The target is the Antitoxin SocA-like Panacea domain-containing protein, from bacteria.

Target sequence: MEDVQQIASYISQRYEKEYGRQIDEMKLHKLLYLTQREAIIETGEPLFEDQFEAWKYGPVLYSVHKAFQTDKLHGEMLSEETIGKYKKVFDKVFSSYAPKDSWSLSTLSHGEYSWRKAREGYDPDSACRAKIRVEDIRVDAQRIKQRRIMLNLLGV

Starting nanobody, numbered sequentially along the chain: EVQLVESGGGLVQPGGSLRLSCAASGFTSSRLTYIGWVRRAPGKGEELVARINLNTGDTSYADSVKGRFTISADISKNTAYLQMNSLRVEDTAVYYCAKGGKFPEDGPEFFVYWGQGTLVTVSS

Structure prediction before any mutation:
């Protein structure tokens, strides 16, 4: 399992290099979720063990939230070996999702089984710190994997 | 060392007033632009009562306190205030000062620094 702070730092630095501006925090959390989901699609296993909380506008990692807010996200670099090992995962996230705006990614998150399952029993506008289970992220990962297989067979 | 120190709590009769203060020190991040007050009544969860953007002066309030409470800040003293007027028994709670940065969520969960709290008791 990788260190989520190093993953978040890598995503933040790559985004800044590619887009010429600092990633906004909402987008960082959504890209972290999508990275975790993509790692499950590609390798069958999550990239990090940290659990998202099911906040109103989508999944959030509180430790990353605190690090971002306190300017402590720029920690030790993710190794070149690890970046290479997960290159396909990171490249997919950056090609397919990083261009989308934060509110589009929030809308995408509301469609995730994992987020909806964790929110059961909470009003849509209520504060929620319920943990998103990795098993529920696997459900979403399988759905996406099956959709990609179908679209590839249809030539789209 | 990052510190938030609340003061001004106490016992007051219904209809009375109190002014809470929150002195902030040791903060180095320019992202921590919000300071707010969160209260926890006995047997209840956390309620974000008021917050202020220290850069713009923009404020927001819980519906339960609108028109009665006013949040303000003195940037030169790194201090936020909560003026509480027309107090009611249901305002009885421990009041926490909290600090955080810009984020779309408006609940108490997004604050990253918290004070120790000051007790406000409203009773006859």
């Amino acid at each position: 399992m990788e260190d989520v702070q190093q993953i978040a730092s890598y995503i933040s630095q790559r985004y800044e290099k590619e887009y010429g501006r600092q990633i906004d925090e909402m987008k960082l959390h959504k890209l972290l979720y999508l990275t975790q989901r993509e790692a499950i699609i590609e390798t069958g296993e999550p990239l990090f063990e940290d659990q998202f909380e099911a906040w109103k506008y989508g999944p959030v990692l509180y430790s990353v939230h605190k690090a971002f807010q306190t300017d402590k996200l720029h920690g030790e670099m993710l190794s070149e070996e690890t970046i290479g090992k997960y290159k396909k995962v990171f490249d997919k996230v950056f090609s397919s999702y990083a261009p989308k705006d934060s509110w589009s990614l929030s809308t995408l998150s509301h469609g995730e089984y994992s987020w909806r399952k964790a929110r059961e029993g909470y009003d849509p506008d209520s504060a929620c710190r319920a943990k998103i289970r990795v098993e529920d992220i696997r459900v979403d990962a399988q759905r996406i994997k099956q959709r990609r297989i179908m679209l590839n067979l249809l030539g789209v | 060392e990052v510190q938030l120190v609340e003061s001004g709590g106490g016992l007051v009769q219904p209809g009375g007033s109190l002014r809470l203060s929150c002195a902030a020190s040791g903060f180095t991040s320019s992202r921590l632009t919000y300071i707010g007050w969160v209260r926890r009544a006995p047997g209840k969860g956390e309620e974000l009562v008021a917050r202020i953007n220290l850069n713009t002066g923009d404020t927001s309030y819980a519906d339960s306190v609108k028109g009665r409470f006013t949040i303000s800040a003195d940037i030169s003293k790194n201090t936020a205030y909560l003026q509480m007027n027309s107090l009611r028994v249901e305002d009885t709670a421990v009041y926490y000062c909290a600090k955080g940065g810009k984020f779309p969520e408006d609940g108490p969960e997004f604050f990253v620094y918290w004070g120790q709290g000051t007790l406000v008791t409203v009773s006859s």

All structures and binding outcomes described here were computed, not measured.

In the first trial, the binder's E109Y variant was predicted to be an affinity-enhancing change. In the CDR3 loop, E109 had rested against target W55, A127 and R129. Tyrosine kept those neighbors and added C128, perhaps because its ring offers a broader packing surface. Although binder F103 lost touch with target V60, and binder P104 with target Y57, this variant became the reference, the design on which further changes were made.

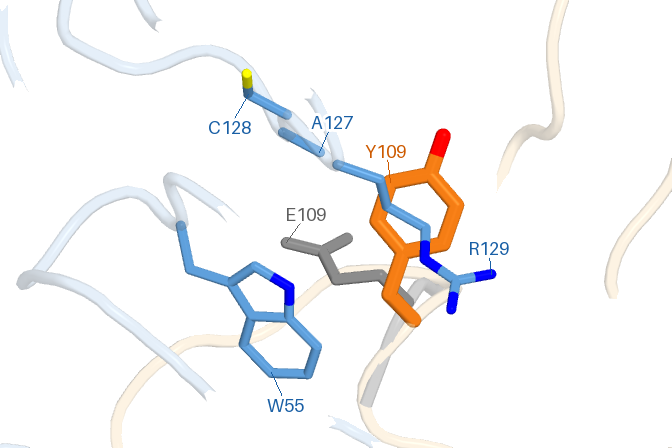
E109Y beside target W55, A127, C128 and R129, with the old side chain in gray, the new one in orange and target residues in blue. The close-ups each come from a single predicted structure, whose polar contacts are dashed; the description keeps to bonds found in a majority of the models.

The F103Y mutation boosted predicted affinity for the target. This CDR3 phenylalanine had sat among target E25, H29, W55 and H65. Tyrosine also reached M26 and V60, and binder P104 regained its contact with target Y57. A ring tipped with a hydroxyl plausibly suits this mix of polar and nonpolar neighbors. The change was kept.

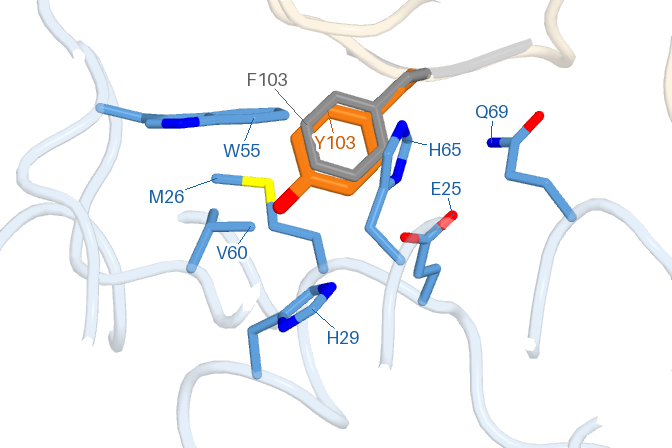
F103Y among target E25, M26, H29, W55, V60 and H65.

In terms of modelled binding, V112N was a large step backward from the reference. The CDR3 valine had nestled against target H65, K66 and Q69, whereas the variant could not be placed reliably on the target. Asparagine is similar in size but polar, and may be a poor substitute against that helix. Valine stayed.

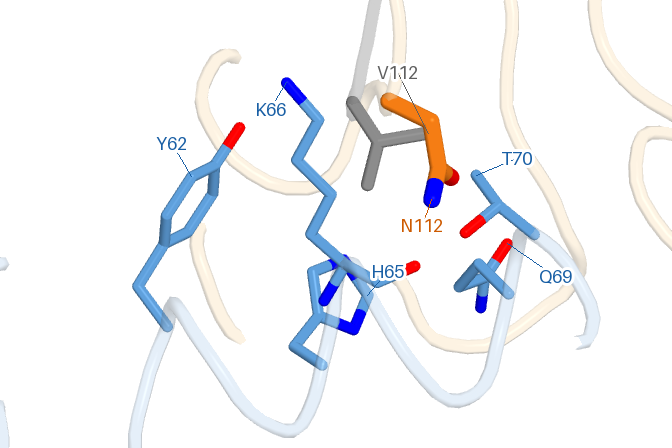
V112N laid onto the earlier design's pose, near target H65, K66 and Q69.

The F111Y variant was computed to be a strongly affinity-reducing change and was dropped. In CDR3, F111 had hydrogen-bonded to target Y62 through its backbone, and with tyrosine no convincing complex emerged. Tyrosine has the same backbone, so that contact does not explain the loss.

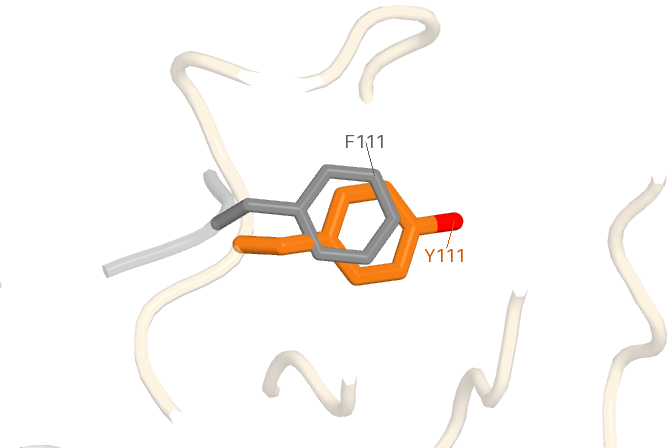
F111Y, with no target residue close enough to be drawn.

The E105F mutation severely compromised predicted affinity. The CDR3 glutamate had lain against target W55 and hydrogen-bonded to the backbone of target K56. Phenylalanine's bulky side chain cannot form such a bond, which may be part of why the variant's position on the target was uncertain. The reference kept E105.

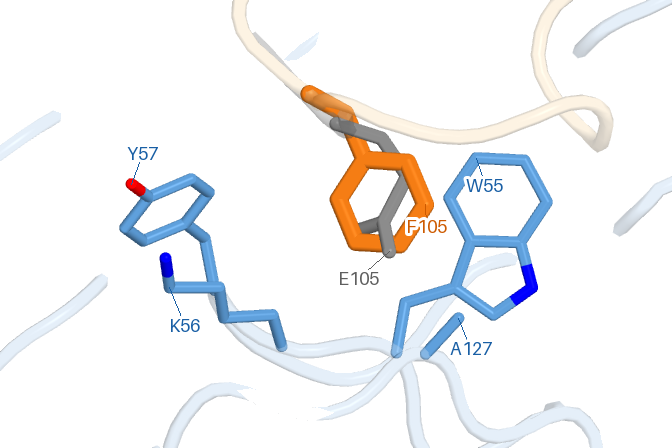
E105F beside target W55, K56, Y57 and A127.

For predicted binding, F110A was an improvement over the reference. Like the phenylalanine before it, this CDR3 alanine touched target W55 and made a backbone hydrogen bond to target H65. The ring appeared dispensable, though the unchanged contacts do not reveal why removing it helped. A110 was carried forward with Y103 and Y109.

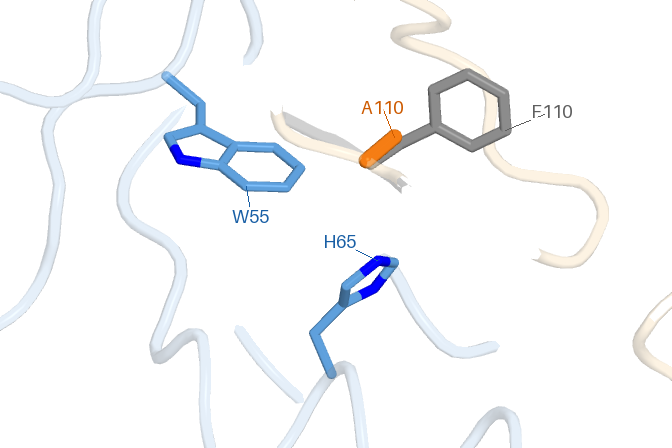
F110A next to target W55 and H65.

In the modelled complex, K102G was a sharply affinity-reducing change. The backbone hydrogen bond from this CDR3 position to target Q69 survived, so the contacts offer no explanation. One possibility is that another glycine directly after binder G100 and G101 made the loop too flexible. Lysine was retained.

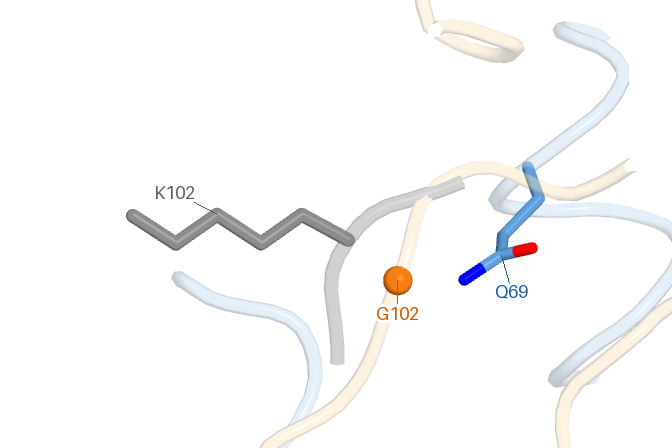
K102G with target Q69.

The L54R mutation cost a great deal of predicted affinity and was set aside. L54, in CDR2, had made no consistent contact with the target, yet the arginine variant had no dependable binding arrangement. The cause is unclear, although a long, charged side chain might disturb the binder's own loops.

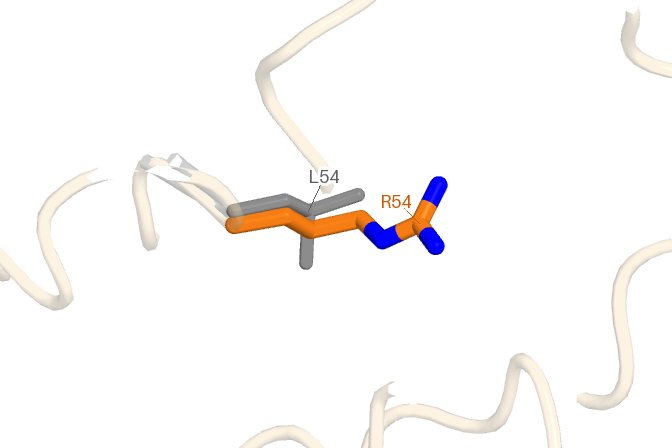
L54R laid onto the earlier design's pose, with no target residue near enough to show.

In computed binding, G100Y fell far behind the reference. This CDR3 glycine had only grazed target Q69, and with tyrosine the complex could not be modelled with confidence. Glycine fits tight spaces and allows unusual backbone angles, either of which could matter here. It stayed in place.

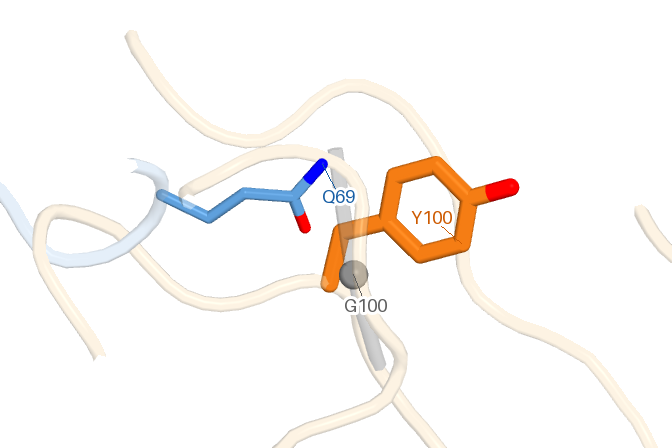
G100Y laid onto the earlier design's pose, beside target Q69.

The F111L variant was predicted to reduce affinity greatly and was not kept. The binder shifted on the target, and leucine had neither the backbone hydrogen bond to target Y62 nor any other lasting contact. Binder K102 also lost its bond to target Q69, and binder Y109 came away from target A127 and C128. Taken with F111Y, this suggests that phenylalanine's particular shape and nonpolar character help support CDR3.

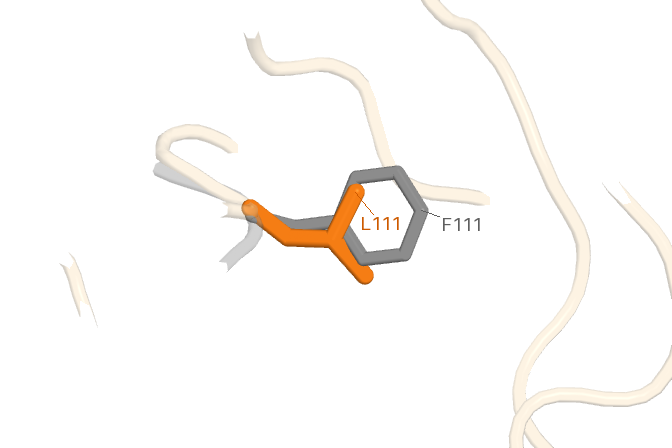
F111L with the old binder laid onto the new pose and no target residue close enough to draw.

The R31W mutation badly compromised expected affinity. In CDR1, arginine had hydrogen-bonded to target Q22 and the backbone of F68, leaned against F68, Q69 and D71, and formed a salt bridge with D71. Tryptophan left the binder without a clear placement, possibly because a rigid, neutral ring cannot replace a flexible, positive side chain there. The change was discarded.

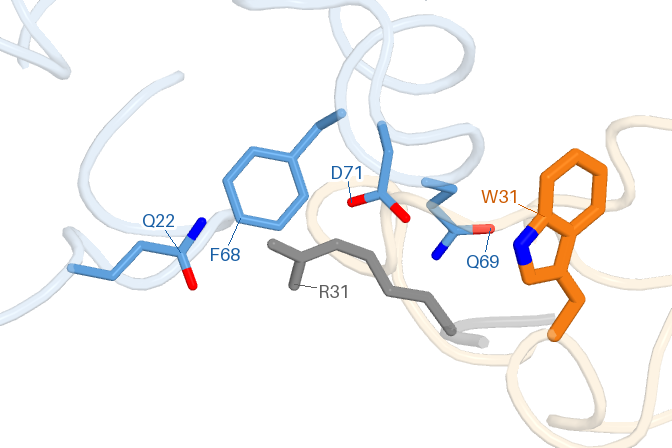
R31W laid onto the earlier design's pose, with target Q22, F68, Q69 and D71.

In terms of predicted binding, R31K/E105D was a step up from the reference. Lysine lost the hydrogen bond to target Q22 but preserved arginine's other contacts, including the salt bridge with target D71. Binder E105 had been touching target W55, K56 and Y57 and bonding to the K56 backbone, while the shorter aspartate only brushed K56 and Y57. Both changes conserved charge, but the sparser contacts do not explain the gain, and neither change can be credited alone. Both entered the reference.

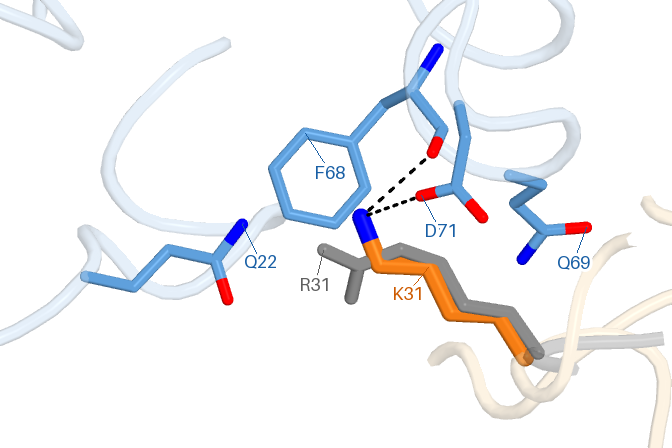
R31K beside target Q22, F68, Q69 and D71.

The D105L variant was modelled as a strongly affinity-reducing change. Aspartate's faint contact with target K56 and Y57 gave way to no steady contact at all. Elsewhere, binder K31 lost its packing against target D71, framework residue E46 its salt bridge to target R129, and binder K102 its bond to target Q69. Since phenylalanine had also fared poorly, this position may favor a negative charge near target K56. D105 remained.

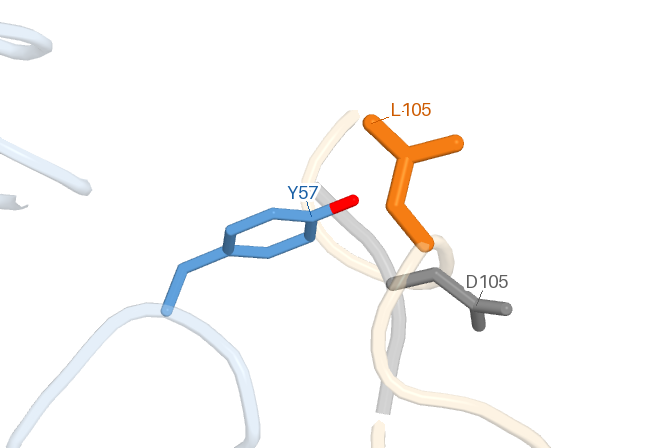
D105L near target Y57.

The Y109D mutation sharply lowered predicted affinity. Tyrosine had lain along target A127, C128 and R129, and the aspartate variant yielded no trustworthy complex. Acidic glutamate had also done worse than tyrosine here, so covering this target loop seems more valuable than offering R129 an opposite charge. Tyrosine was kept.

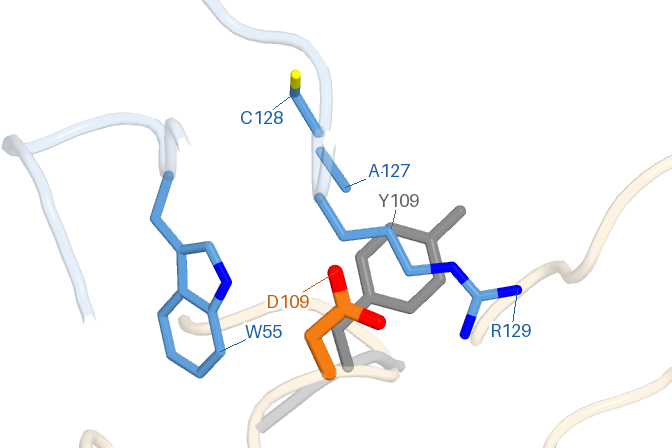
Y109D laid onto the earlier design's pose, with target W55, A127, C128 and R129.

For computed binding, K31R/K102D was neither a clear gain nor a clear loss, and the reference stood. Arginine restored the hydrogen bond to target Q22 and kept the salt bridge to D71, though it no longer packed against that residue. Aspartate maintained the backbone bond to target Q69. Position 102 may therefore tolerate a reversed charge better than a missing side chain, although the two changes could have offset each other.

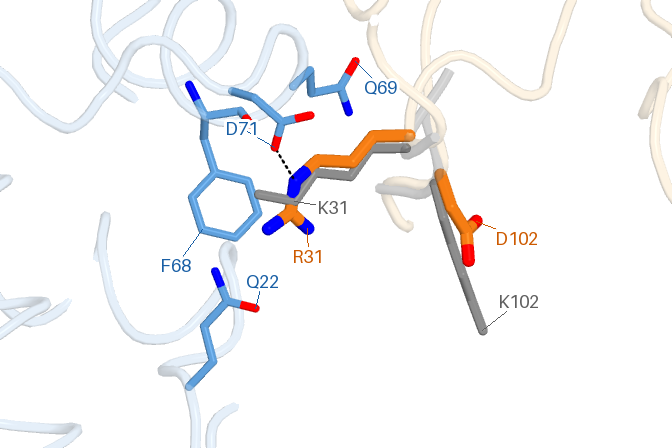
K31R/K102D with target Q22, F68, Q69 and D71.

The best design overall carried R31K/F103Y/E105D/E109Y/F110A. It was predicted to bind far better than the starting nanobody, and its interface was modelled with confidence.

Final sequence: EVQLVESGGGLVQPGGSLRLSCAASGFTSSKLTYIGWVRRAPGKGEELVARINLNTGDTSYADSVKGRFTISADISKNTAYLQMNSLRVEDTAVYYCAKGGKYPDDGPYAFVYWGQGTLVTVSS

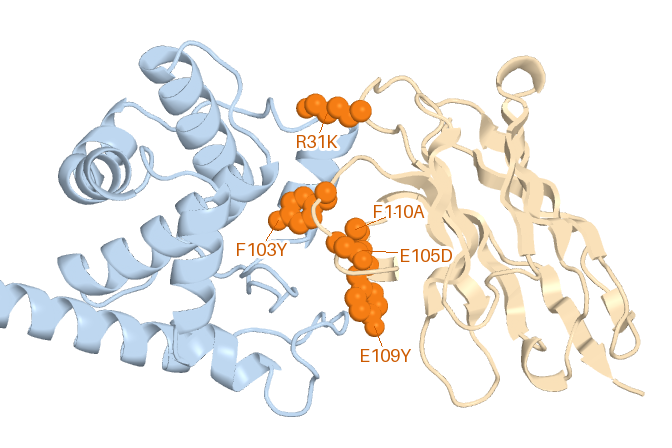
The whole final complex, with the target in pale blue, the binder in pale orange and side chains that differ from the start as orange spheres.

Against this target, the predictions favor an interface carried mainly by CDR3. They prefer tyrosine at binder position 103, among target E25, M26, H29, W55, V60 and H65, and again at 109, along target A127 to R129. Binder P104 rests against target M26, Y57 and W103, and nonpolar V112 against target K66 and Q69. Position 105 appears to want an acidic side chain, while alanine is enough at 110. Backbone hydrogen bonds tie binder positions 101 and 102 to target Q69, 110 to H65, and 111 to Y62.

Outside CDR3, the predictions favor lysine or arginine at binder position 31, facing target D71. Binder S29 and L32 add contacts nearby, and framework E46 pairs with target R129.

The modelled results argue against tryptophan at 31, hydrophobic residues at 105, aspartate at 109, asparagine at 112 and glycine at 102. They also favor keeping binder L54, G100 and F111: these residues offered the target little direct packing, yet every replacement tried brought a large loss in predicted binding.